# Interface Substitutions in a Minibinder Directed at a Leptospira STAS Domain Protein

The starting design was a helical minibinder of 86 residues, which lay with its first and fourth helices against a STAS domain-containing protein from Leptospira.

Target sequence: MSKFKIDGKSAKVTIDTVVIDGYDKIFDEVTQSASKGTVLDVEFLLEEVKKITSSGIAKLLTVKNRMDHYGVKMKIKNLSPDLLEVLKKFKVDDKLGL

Starting binder sequence: MSSREEFEELAIELIEGLMKRQSKFLEGEEGSEEELKNFLRNAAQRLKKYASDEEYESFLEKVERAEPEDKAKLFIDFLWKGLRRQ

In silico complex, binder last:
Amino acid sequence: MSKFKIDGKSAKVTIDTVVIDGYDKIFDEVTQSASKGTVLDVEFLLEEVKKITSSGIAKLLTVKNRMDHYGVKMKIKNLSPDLLEVLKKFKVDDKLGL
Amino acid sequence: MSSREEFEELAIELIEGLMKRQSKFLEGEEGSEEELKNFLRNAAQRLKKYASDEEYESFLEKVERAEPEDKAKLFIDFLWKGLRRQ
């Protein structure tokens, strides 16, 4: 039940699943909005997320790369300490601005 | 499927393989260090065509020198550079 809300040129994306994987269509929707210039800022809100799969990590990196390409600021917010530690363990935290 | 999509699917596979082998190594499983080394050598070969010769050779030199616990960051950095070129 991930939610994509746009206010002006800013989007908030609530990831409401316990596990992020790379196959959720919300990532494609966000990328398309950025490519069309619909948004200039995106925040992914992860307060309900406890785990991330390899496909989820790859997708977050891909989305970050796309946002950089389009000049869209991307932030990840409300990350649990446990999830942040996983991202640091696999050395993707600096790529994601964490 | 485009070159970008092919790279992204490869990246999913390689990150999964890295996560599994890094975890085994950190847990001290027997043979895990050699398994990680073999995985990274194989993964580097699969990524070679997505990098310049200079970037590829620099990566190989650094990862061979690095302690096993440091190889993951080198690999993620190399993968990230490839992704940004797509």

All structures and effects on binding described here were computed rather than measured, and are at best plausible estimates.

On binder helix 1, Ile12, Ile15 and Met19 together covered target Ser54, Ser55, Ile57 and Ala58, while Met19 and Gln22 met target Phe90 and Glu8 paired with target Arg66. On helix 4, Ile76 rested against target Val92, and Trp80 lay across target Leu61, Lys64, Asn65 and Lys95. Binder Asp77 and Arg84 formed salt bridges with target Lys95 and Asp68, respectively.

Each step modified the best design so far, termed the incumbent, and was judged against it. All substitutions were in the binder.

## 1. Leu83Lys

Against the target, the Leu83Lys variant was predicted to perform worse than the incumbent. Leu83 had touched target Leu61 and Asn65, with a backbone hydrogen bond to the latter. The variant could not be placed reliably, so a penalty for bringing charge near hydrophobic Leu61 remained only an inference.

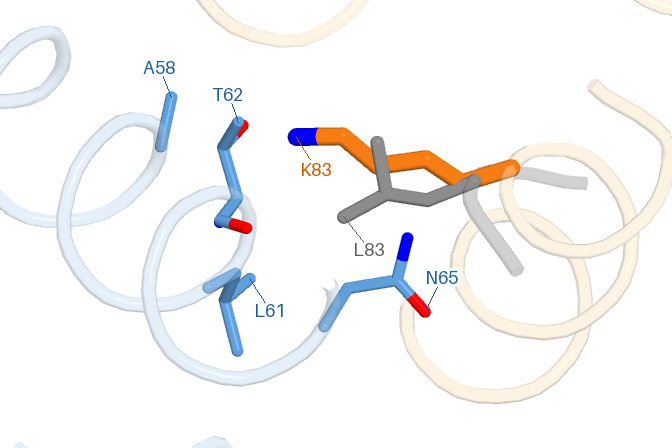
Leu83Lys laid onto the earlier pose near target Leu61 and Asn65, with the old side chain in gray, the new in orange and target residues in blue. Only one of the repeated predictions is pictured each time, with dashes for its possible hydrogen bonds; some don't hold up in repeat predictions, and the text doesn't count them.

## 2. Arg4Asp/Met19Ala/Trp80Leu

By the model's reckoning, Arg4Asp/Met19Ala/Trp80Leu was a far weaker binder than the incumbent. Arg4 had only grazed target Arg66, whereas Met19 and Trp80 had each covered a broad patch. No dependable binding arrangement emerged. Shrinking both large side chains probably removed important packing, although their effects could not be separated. The starting design was retained.

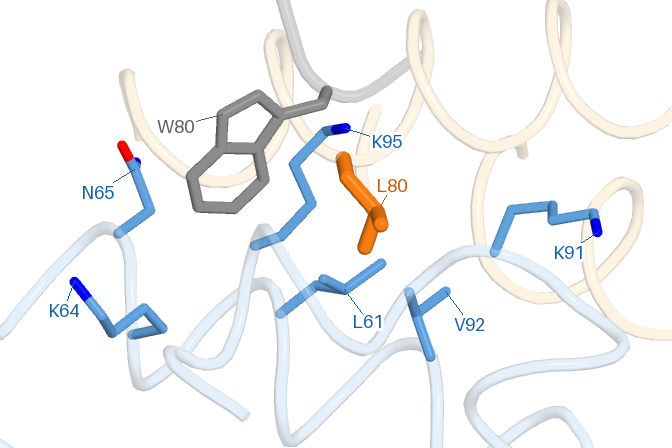
Trp80Leu superimposed on the earlier pose, beside target Leu61, Lys64, Asn65 and Lys95.

## 3. Leu18Tyr/Gln22Phe

Given Leu18Tyr/Gln22Phe, the variant was expected to surpass the incumbent in binding by a wide margin. Leu18 had made no consistent target contact, but Tyr18 packed against target Phe90 and hydrogen-bonded to its backbone. Phe22 met the same phenylalanine, as Gln22 had done. Elsewhere, binder Arg4 reached target His69, and binder Ile76 reached target Lys91. The aromatic rings plausibly enclosed Phe90 more fully, although neither could be credited alone. Both substitutions were carried forward.

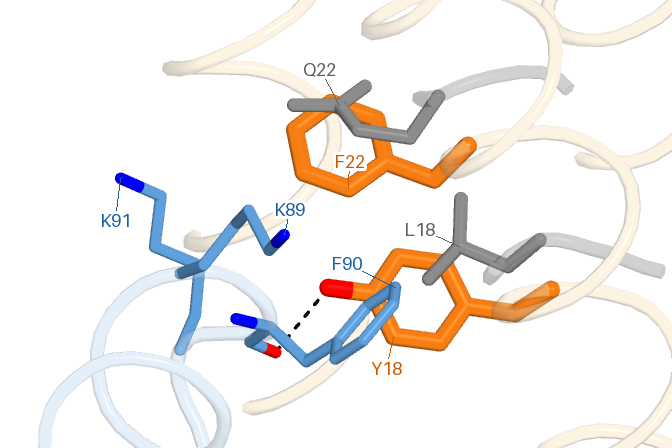
Leu18Tyr and Gln22Phe with target Lys89, Phe90 and Lys91.

## 4. Tyr18Arg

The next substitution, Tyr18Arg, greatly worsened predicted binding. Arginine preserved the hydrogen bond to the backbone of target Phe90 but not the packing against that residue. Binder Phe22 also lost Phe90, although binder Ser23 now touched it. The hydrogen bond therefore appeared insufficient without the aromatic ring, and Tyr18 stayed.

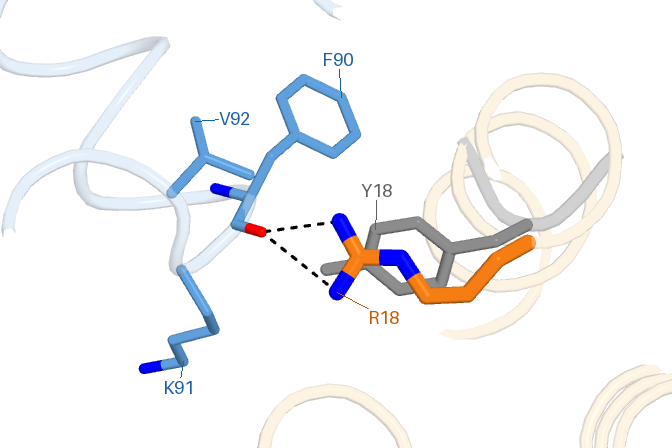
Tyr18Arg with target Phe90, Lys91 and Val92.

## 5. Lys73Ser/Ile76Met/Trp80Tyr

In brief, the prediction for Lys73Ser/Ile76Met/Trp80Tyr was far worse. Ser73 lacked the lysine's salt bridge to target Asp94. Met76 kept target Val92 but lost Lys91 and Lys95. Tyr80 retained target Lys95 and hydrogen-bonded to Asp68, but gave up Leu61, Lys64 and Asn65. A new polar contact apparently could not offset such widespread losses along helix 4, and the set was discarded.

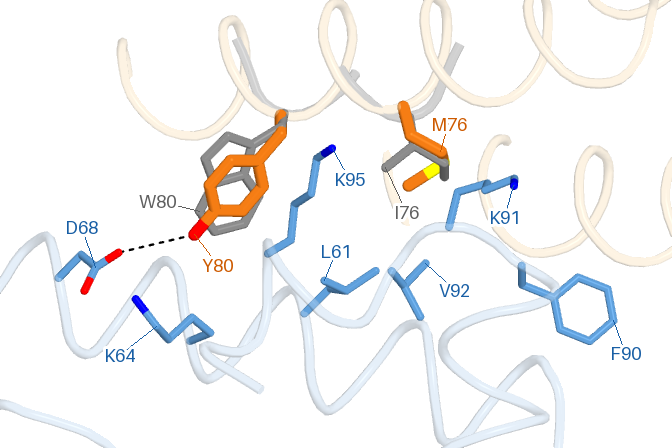
Trp80Tyr and Ile76Met among target Leu61, Lys64, Asp68, Val92 and Lys95.

## 6. Arg4Asp/Ile15Leu/Leu83Ala

For Arg4Asp/Ile15Leu/Leu83Ala, the computed verdict was a loss. Asp4 lacked the arginine's contacts with target His69, while Leu15 met target Ala58 and Leu61 just as isoleucine had. Ala83 touched target Asn65 without the earlier backbone hydrogen bond. Reduced bulk at position 83 was one possible cause, but it was not isolated. The incumbent stood.

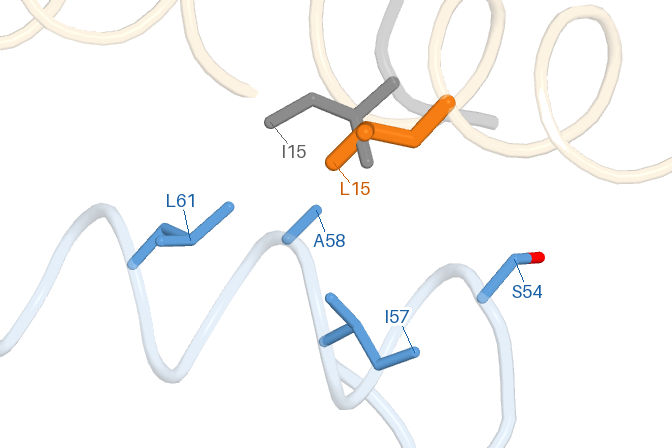
Ile15Leu beside target Ser54, Ile57, Ala58 and Leu61.

## 7. Ile12Ala/Glu16Leu/Tyr56Phe

The Ile12Ala/Glu16Leu/Tyr56Phe variant performed far worse than the incumbent in the prediction. Ile12 had rested on target Ala58 and Thr62, whereas alanine scarcely reached Ala58. Leu16 kept target Ser54 but lost Ser55, and position 56 had no persistent target contact in either form. Thinner packing along helix 1 may have contributed, as may changes within the binder itself.

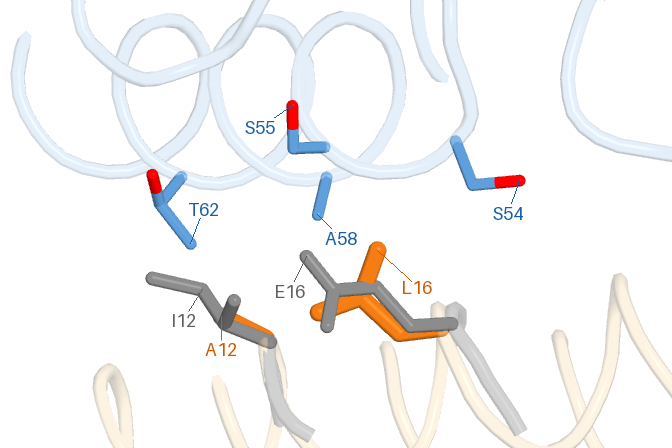
Glu16Leu and Ile12Ala with target Ser54, Ser55, Ala58 and Thr62.

## 8. Ile12His

As modelled, the Ile12His variant was about as good a binder as the incumbent. Histidine kept target Ala58 and exchanged Thr62 for Ser55, while binder Leu83 gained packing against target Asn65. Position 12 thus seemed not to require an aliphatic side chain. With no clear advantage, histidine was not adopted.

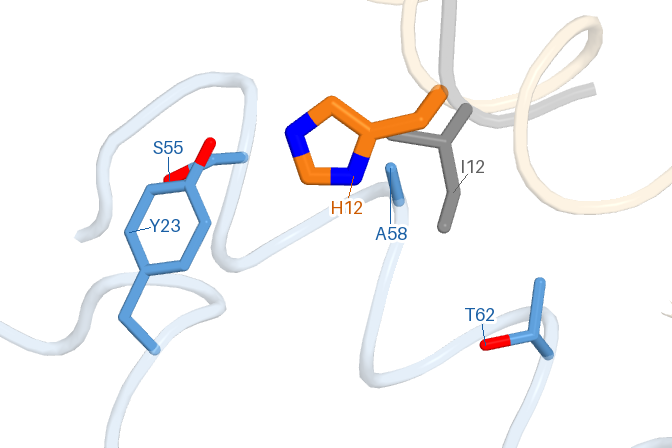
Ile12His near target Tyr23, Ser55, Ala58 and Thr62.

## 9. Arg4Gln

With Arg4Gln, the variant was expected roughly to equal the incumbent in binding. The hydrogen bond and packing with target His69 disappeared, and glutamine merely brushed target Asn65 and Arg66. This suggested that the His69 contact contributed little. The incumbent was unchanged.

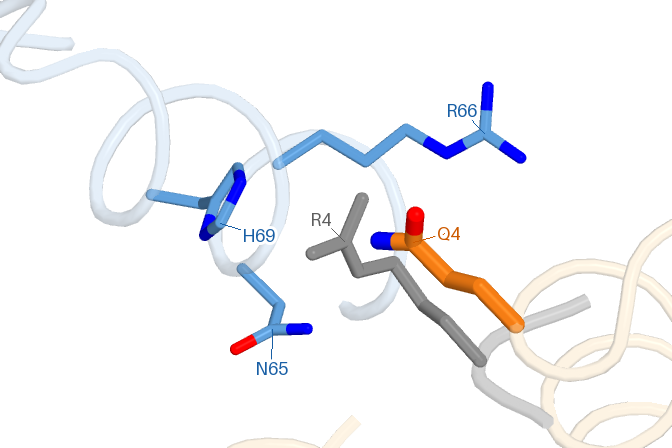
Arg4Gln with target Asn65, Arg66 and His69.

## 10. Ile12Phe/Arg84Tyr

The pair Ile12Phe/Arg84Tyr sharply worsened computed binding. Phe12 shifted from target Thr62 to Ser55 while keeping Ala58, and binder Glu8 also lost Thr62. Tyr84 forfeited the salt bridge to target Asp68 and hardly touched Asn65. Since histidine had made a similar shift at position 12 harmlessly, the broken salt bridge was a reasonable suspect, though the bulk of phenylalanine could not be excluded.

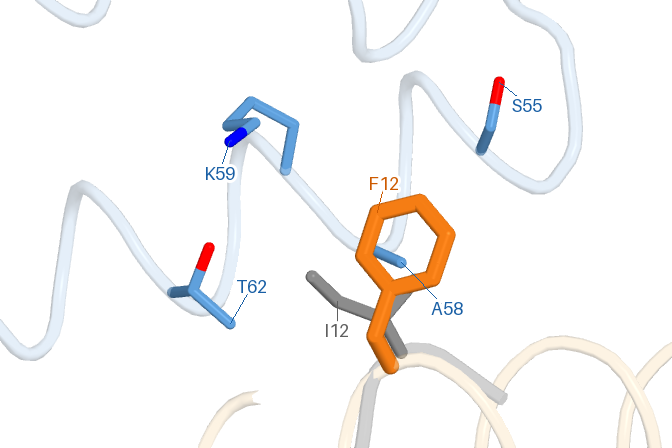
Ile12Phe beside target Ser55, Ala58, Lys59 and Thr62.

## 11. Glu8Arg/Ile76Thr

Put simply, Glu8Arg/Ile76Thr was predicted to be far worse. Arg8 hydrogen-bonded to target Asn65, but replaced the salt bridge to Arg66 with a close approach of like charges. Thr76 hydrogen-bonded to target Lys95 and the backbone of Lys91, but lost Val92. Repulsion, lost hydrophobic packing or both probably outweighed the new hydrogen bonds, which must compete with bonds to water.

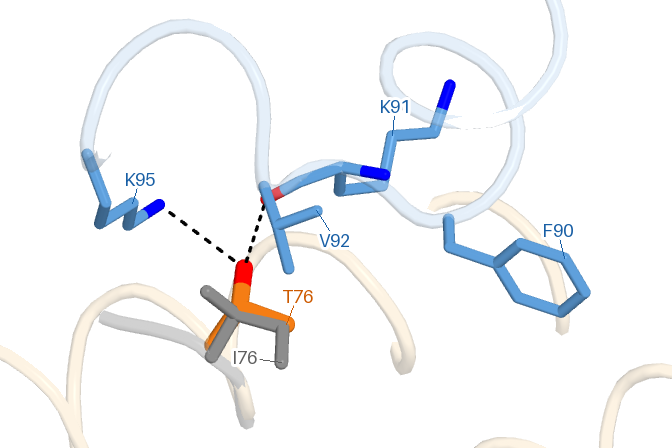
Ile76Thr with target Phe90, Lys91, Val92 and Lys95.

## 12. Ala11Val

The modelled verdict on Ala11Val was a gain. Alanine had made no lasting target contact, whereas valine lightly touched target Ala58 and Thr62. Binder Ile15 extended its packing to target Ser54 and Ile57, while binder Arg4 lost target His69. Because valine's own contacts were slight, the benefit may have come from better seating of helix 1. This variant became the incumbent.

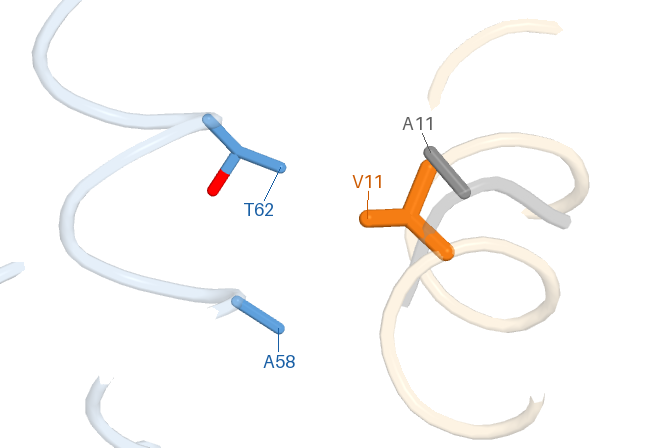
Ala11Val opposite target Ala58 and Thr62.

## 13. Arg4Glu

The Arg4Glu variant was predicted to perform on par with the incumbent, and did not replace it. Arg4 had by now come close to the like-charged target Arg66, whereas glutamate made no regular target contact. Binder Glu69 also gained a salt bridge to target Lys91. Neither change brought an evident benefit, again suggesting that position 4 was peripheral.

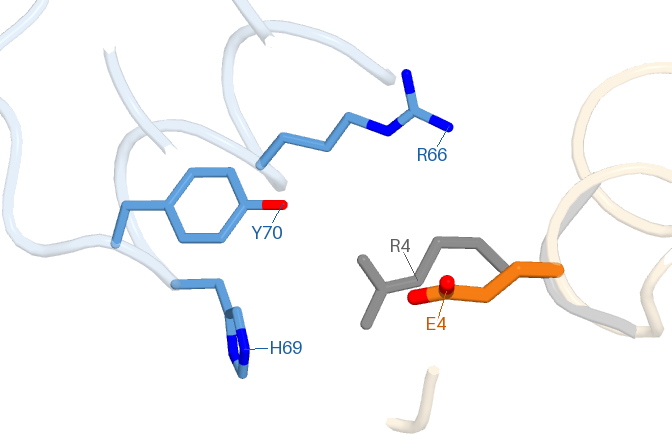
Arg4Glu near target Arg66, His69 and Tyr70.

## 14. Arg84Lys

By the model's estimate, the Arg84Lys variant bound about as well as the incumbent. Lysine kept the salt bridge to target Asp68, but lost the packing against it and the hydrogen bond to target Asn65. Positive charge therefore seemed the useful property here. Arginine remained in the design.

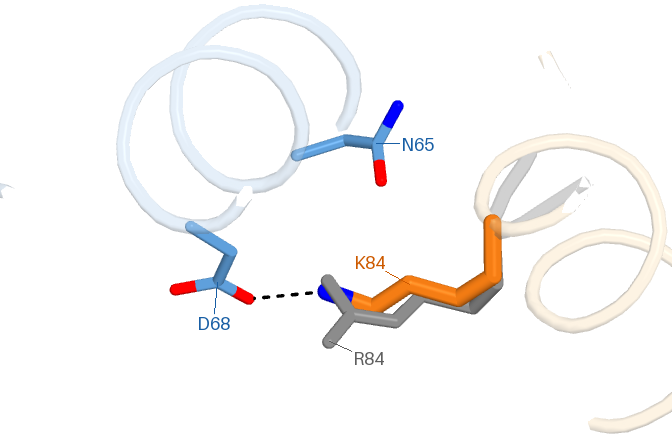
Arg84Lys with target Asn65 and Asp68.

## 15. Ile76Phe

Given Ile76Phe, binding was expected to fall far short of the incumbent's. The ring kept target Val92 and reached Leu61, but left Lys91 and Lys95. Binder Arg84 also lost contacts, though only those that had seemed dispensable in step 14. Hydrophobicity alone was apparently insufficient at position 76, where compact, branched isoleucine may have fitted better between the target's valine and lysines.

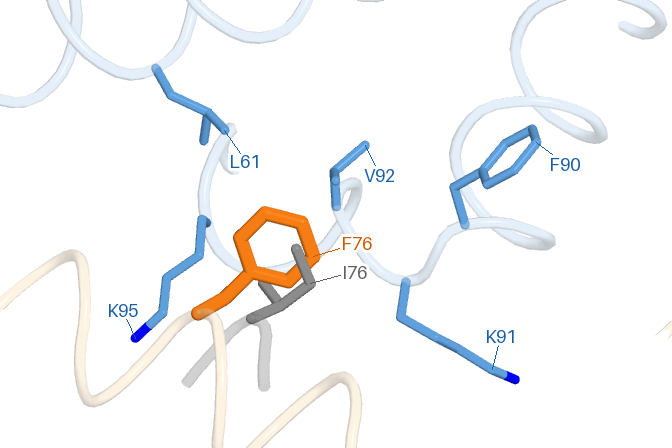
Ile76Phe among target Leu61, Lys91, Val92 and Lys95.

## 16. Ile12Pro/Ile15Leu/Leu83Met

The combination Ile12Pro/Ile15Leu/Leu83Met improved predicted binding. Pro12 touched target Ser55 and Ala58, as Ile12 had in the incumbent, while Leu15 kept target Ile57 and Ala58 but lost Ser54 and Leu61. Met83 preserved the backbone hydrogen bond to target Asn65 and added packing against Leu61, Thr62 and Asn65. Binder Phe22 also reached target Lys91.

Long, flexible, uncharged methionine offered an explanation consistent with the poorer Lys83 and Ala83 variants, but it was never tested alone. The contacts did not explain why proline, usually disruptive in helices, was tolerated. All three substitutions were carried forward.

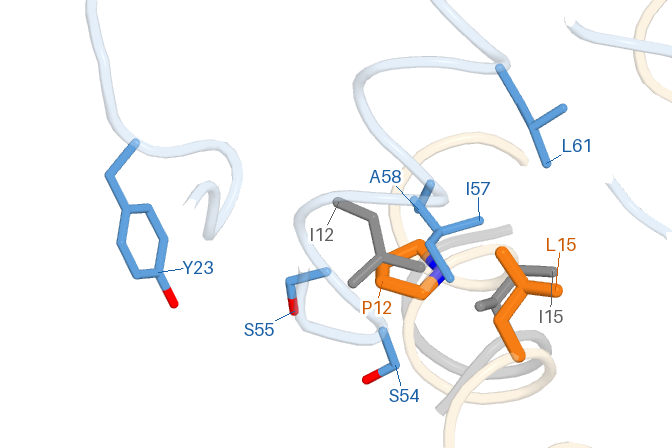
Ile15Leu and Ile12Pro with target Ser54, Ser55, Ile57, Ala58 and Leu61.

## 17. Glu16Ala

In a word, the predicted effect of Glu16Ala was neutral. Glutamate and alanine alike only skimmed target Ser54, so the carboxylate probably added little in this background. The incumbent kept Glu16.

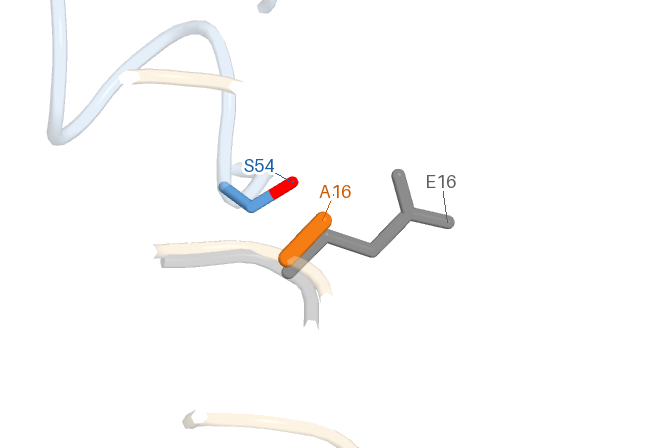
Glu16Ala beside target Ser54.

## 18. Phe22Glu

For Phe22Glu, the calculation returned a loss. Phenylalanine had packed against target Phe90 and Lys91, whereas glutamate made only glancing contact with Lys89 and Phe90. Binder Tyr18 lost both its hydrogen bond and its packing with target Phe90, and binder Leu26 lost target Lys89. The ring at position 22 therefore seemed to support its neighbours' contacts as well as its own.

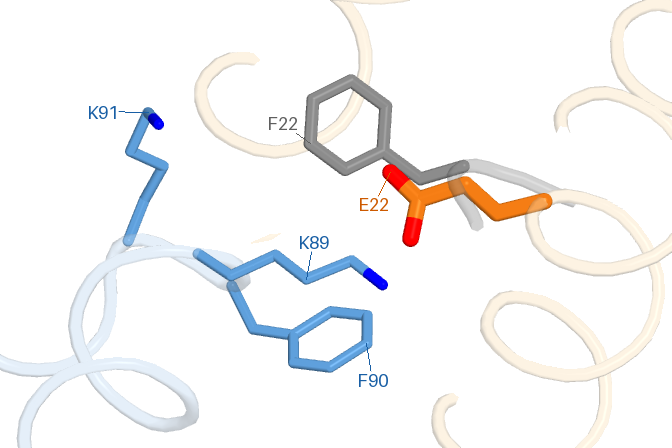
Phe22Glu with target Lys89, Phe90 and Lys91.

## The Final Design and the Target's Preferences

The best design was that of step 16, carrying Ala11Val/Ile12Pro/Ile15Leu/Leu18Tyr/Gln22Phe/Leu83Met. It was predicted to bind far better than the starting design, with a confidently modelled interface.

Final binder sequence: MSSREEFEELVPELLEGYMKRFSKFLEGEEGSEEELKNFLRNAAQRLKKYASDEEYESFLEKVERAEPEDKAKLFIDFLWKGMRRQ

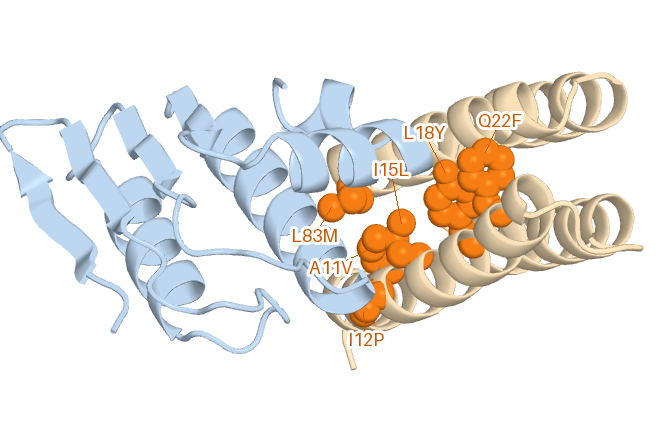
The whole final complex, with the target in pale blue, the binder in pale orange and side chains that differ from the start as orange spheres.

The predictions most clearly favored aromatic residues around target Phe90: tyrosine at binder position 18, supplying both packing and a hydrogen bond to the target backbone, and phenylalanine at 22. They also favored valine over alanine at 11, facing target Ala58, and isoleucine at 76, against target Val92. Binder Leu15, Met19, Trp80 and Met83 completed the hydrophobic surface over target Ile57 and Leu61, although support for these residues came from combined substitutions.

Around this core, the favored designs kept an acidic residue at position 8 opposite target Arg66, and a basic one at 84 opposite target Asp68. Binder positions 4, 12 and 16 tolerated some variation. The predictions disfavored the charged replacements tried at 18, 22 and 83, a bulky ring at 76, and combinations that shrank Met19 or Trp80 or traded packing and salt bridges for hydrogen bonds.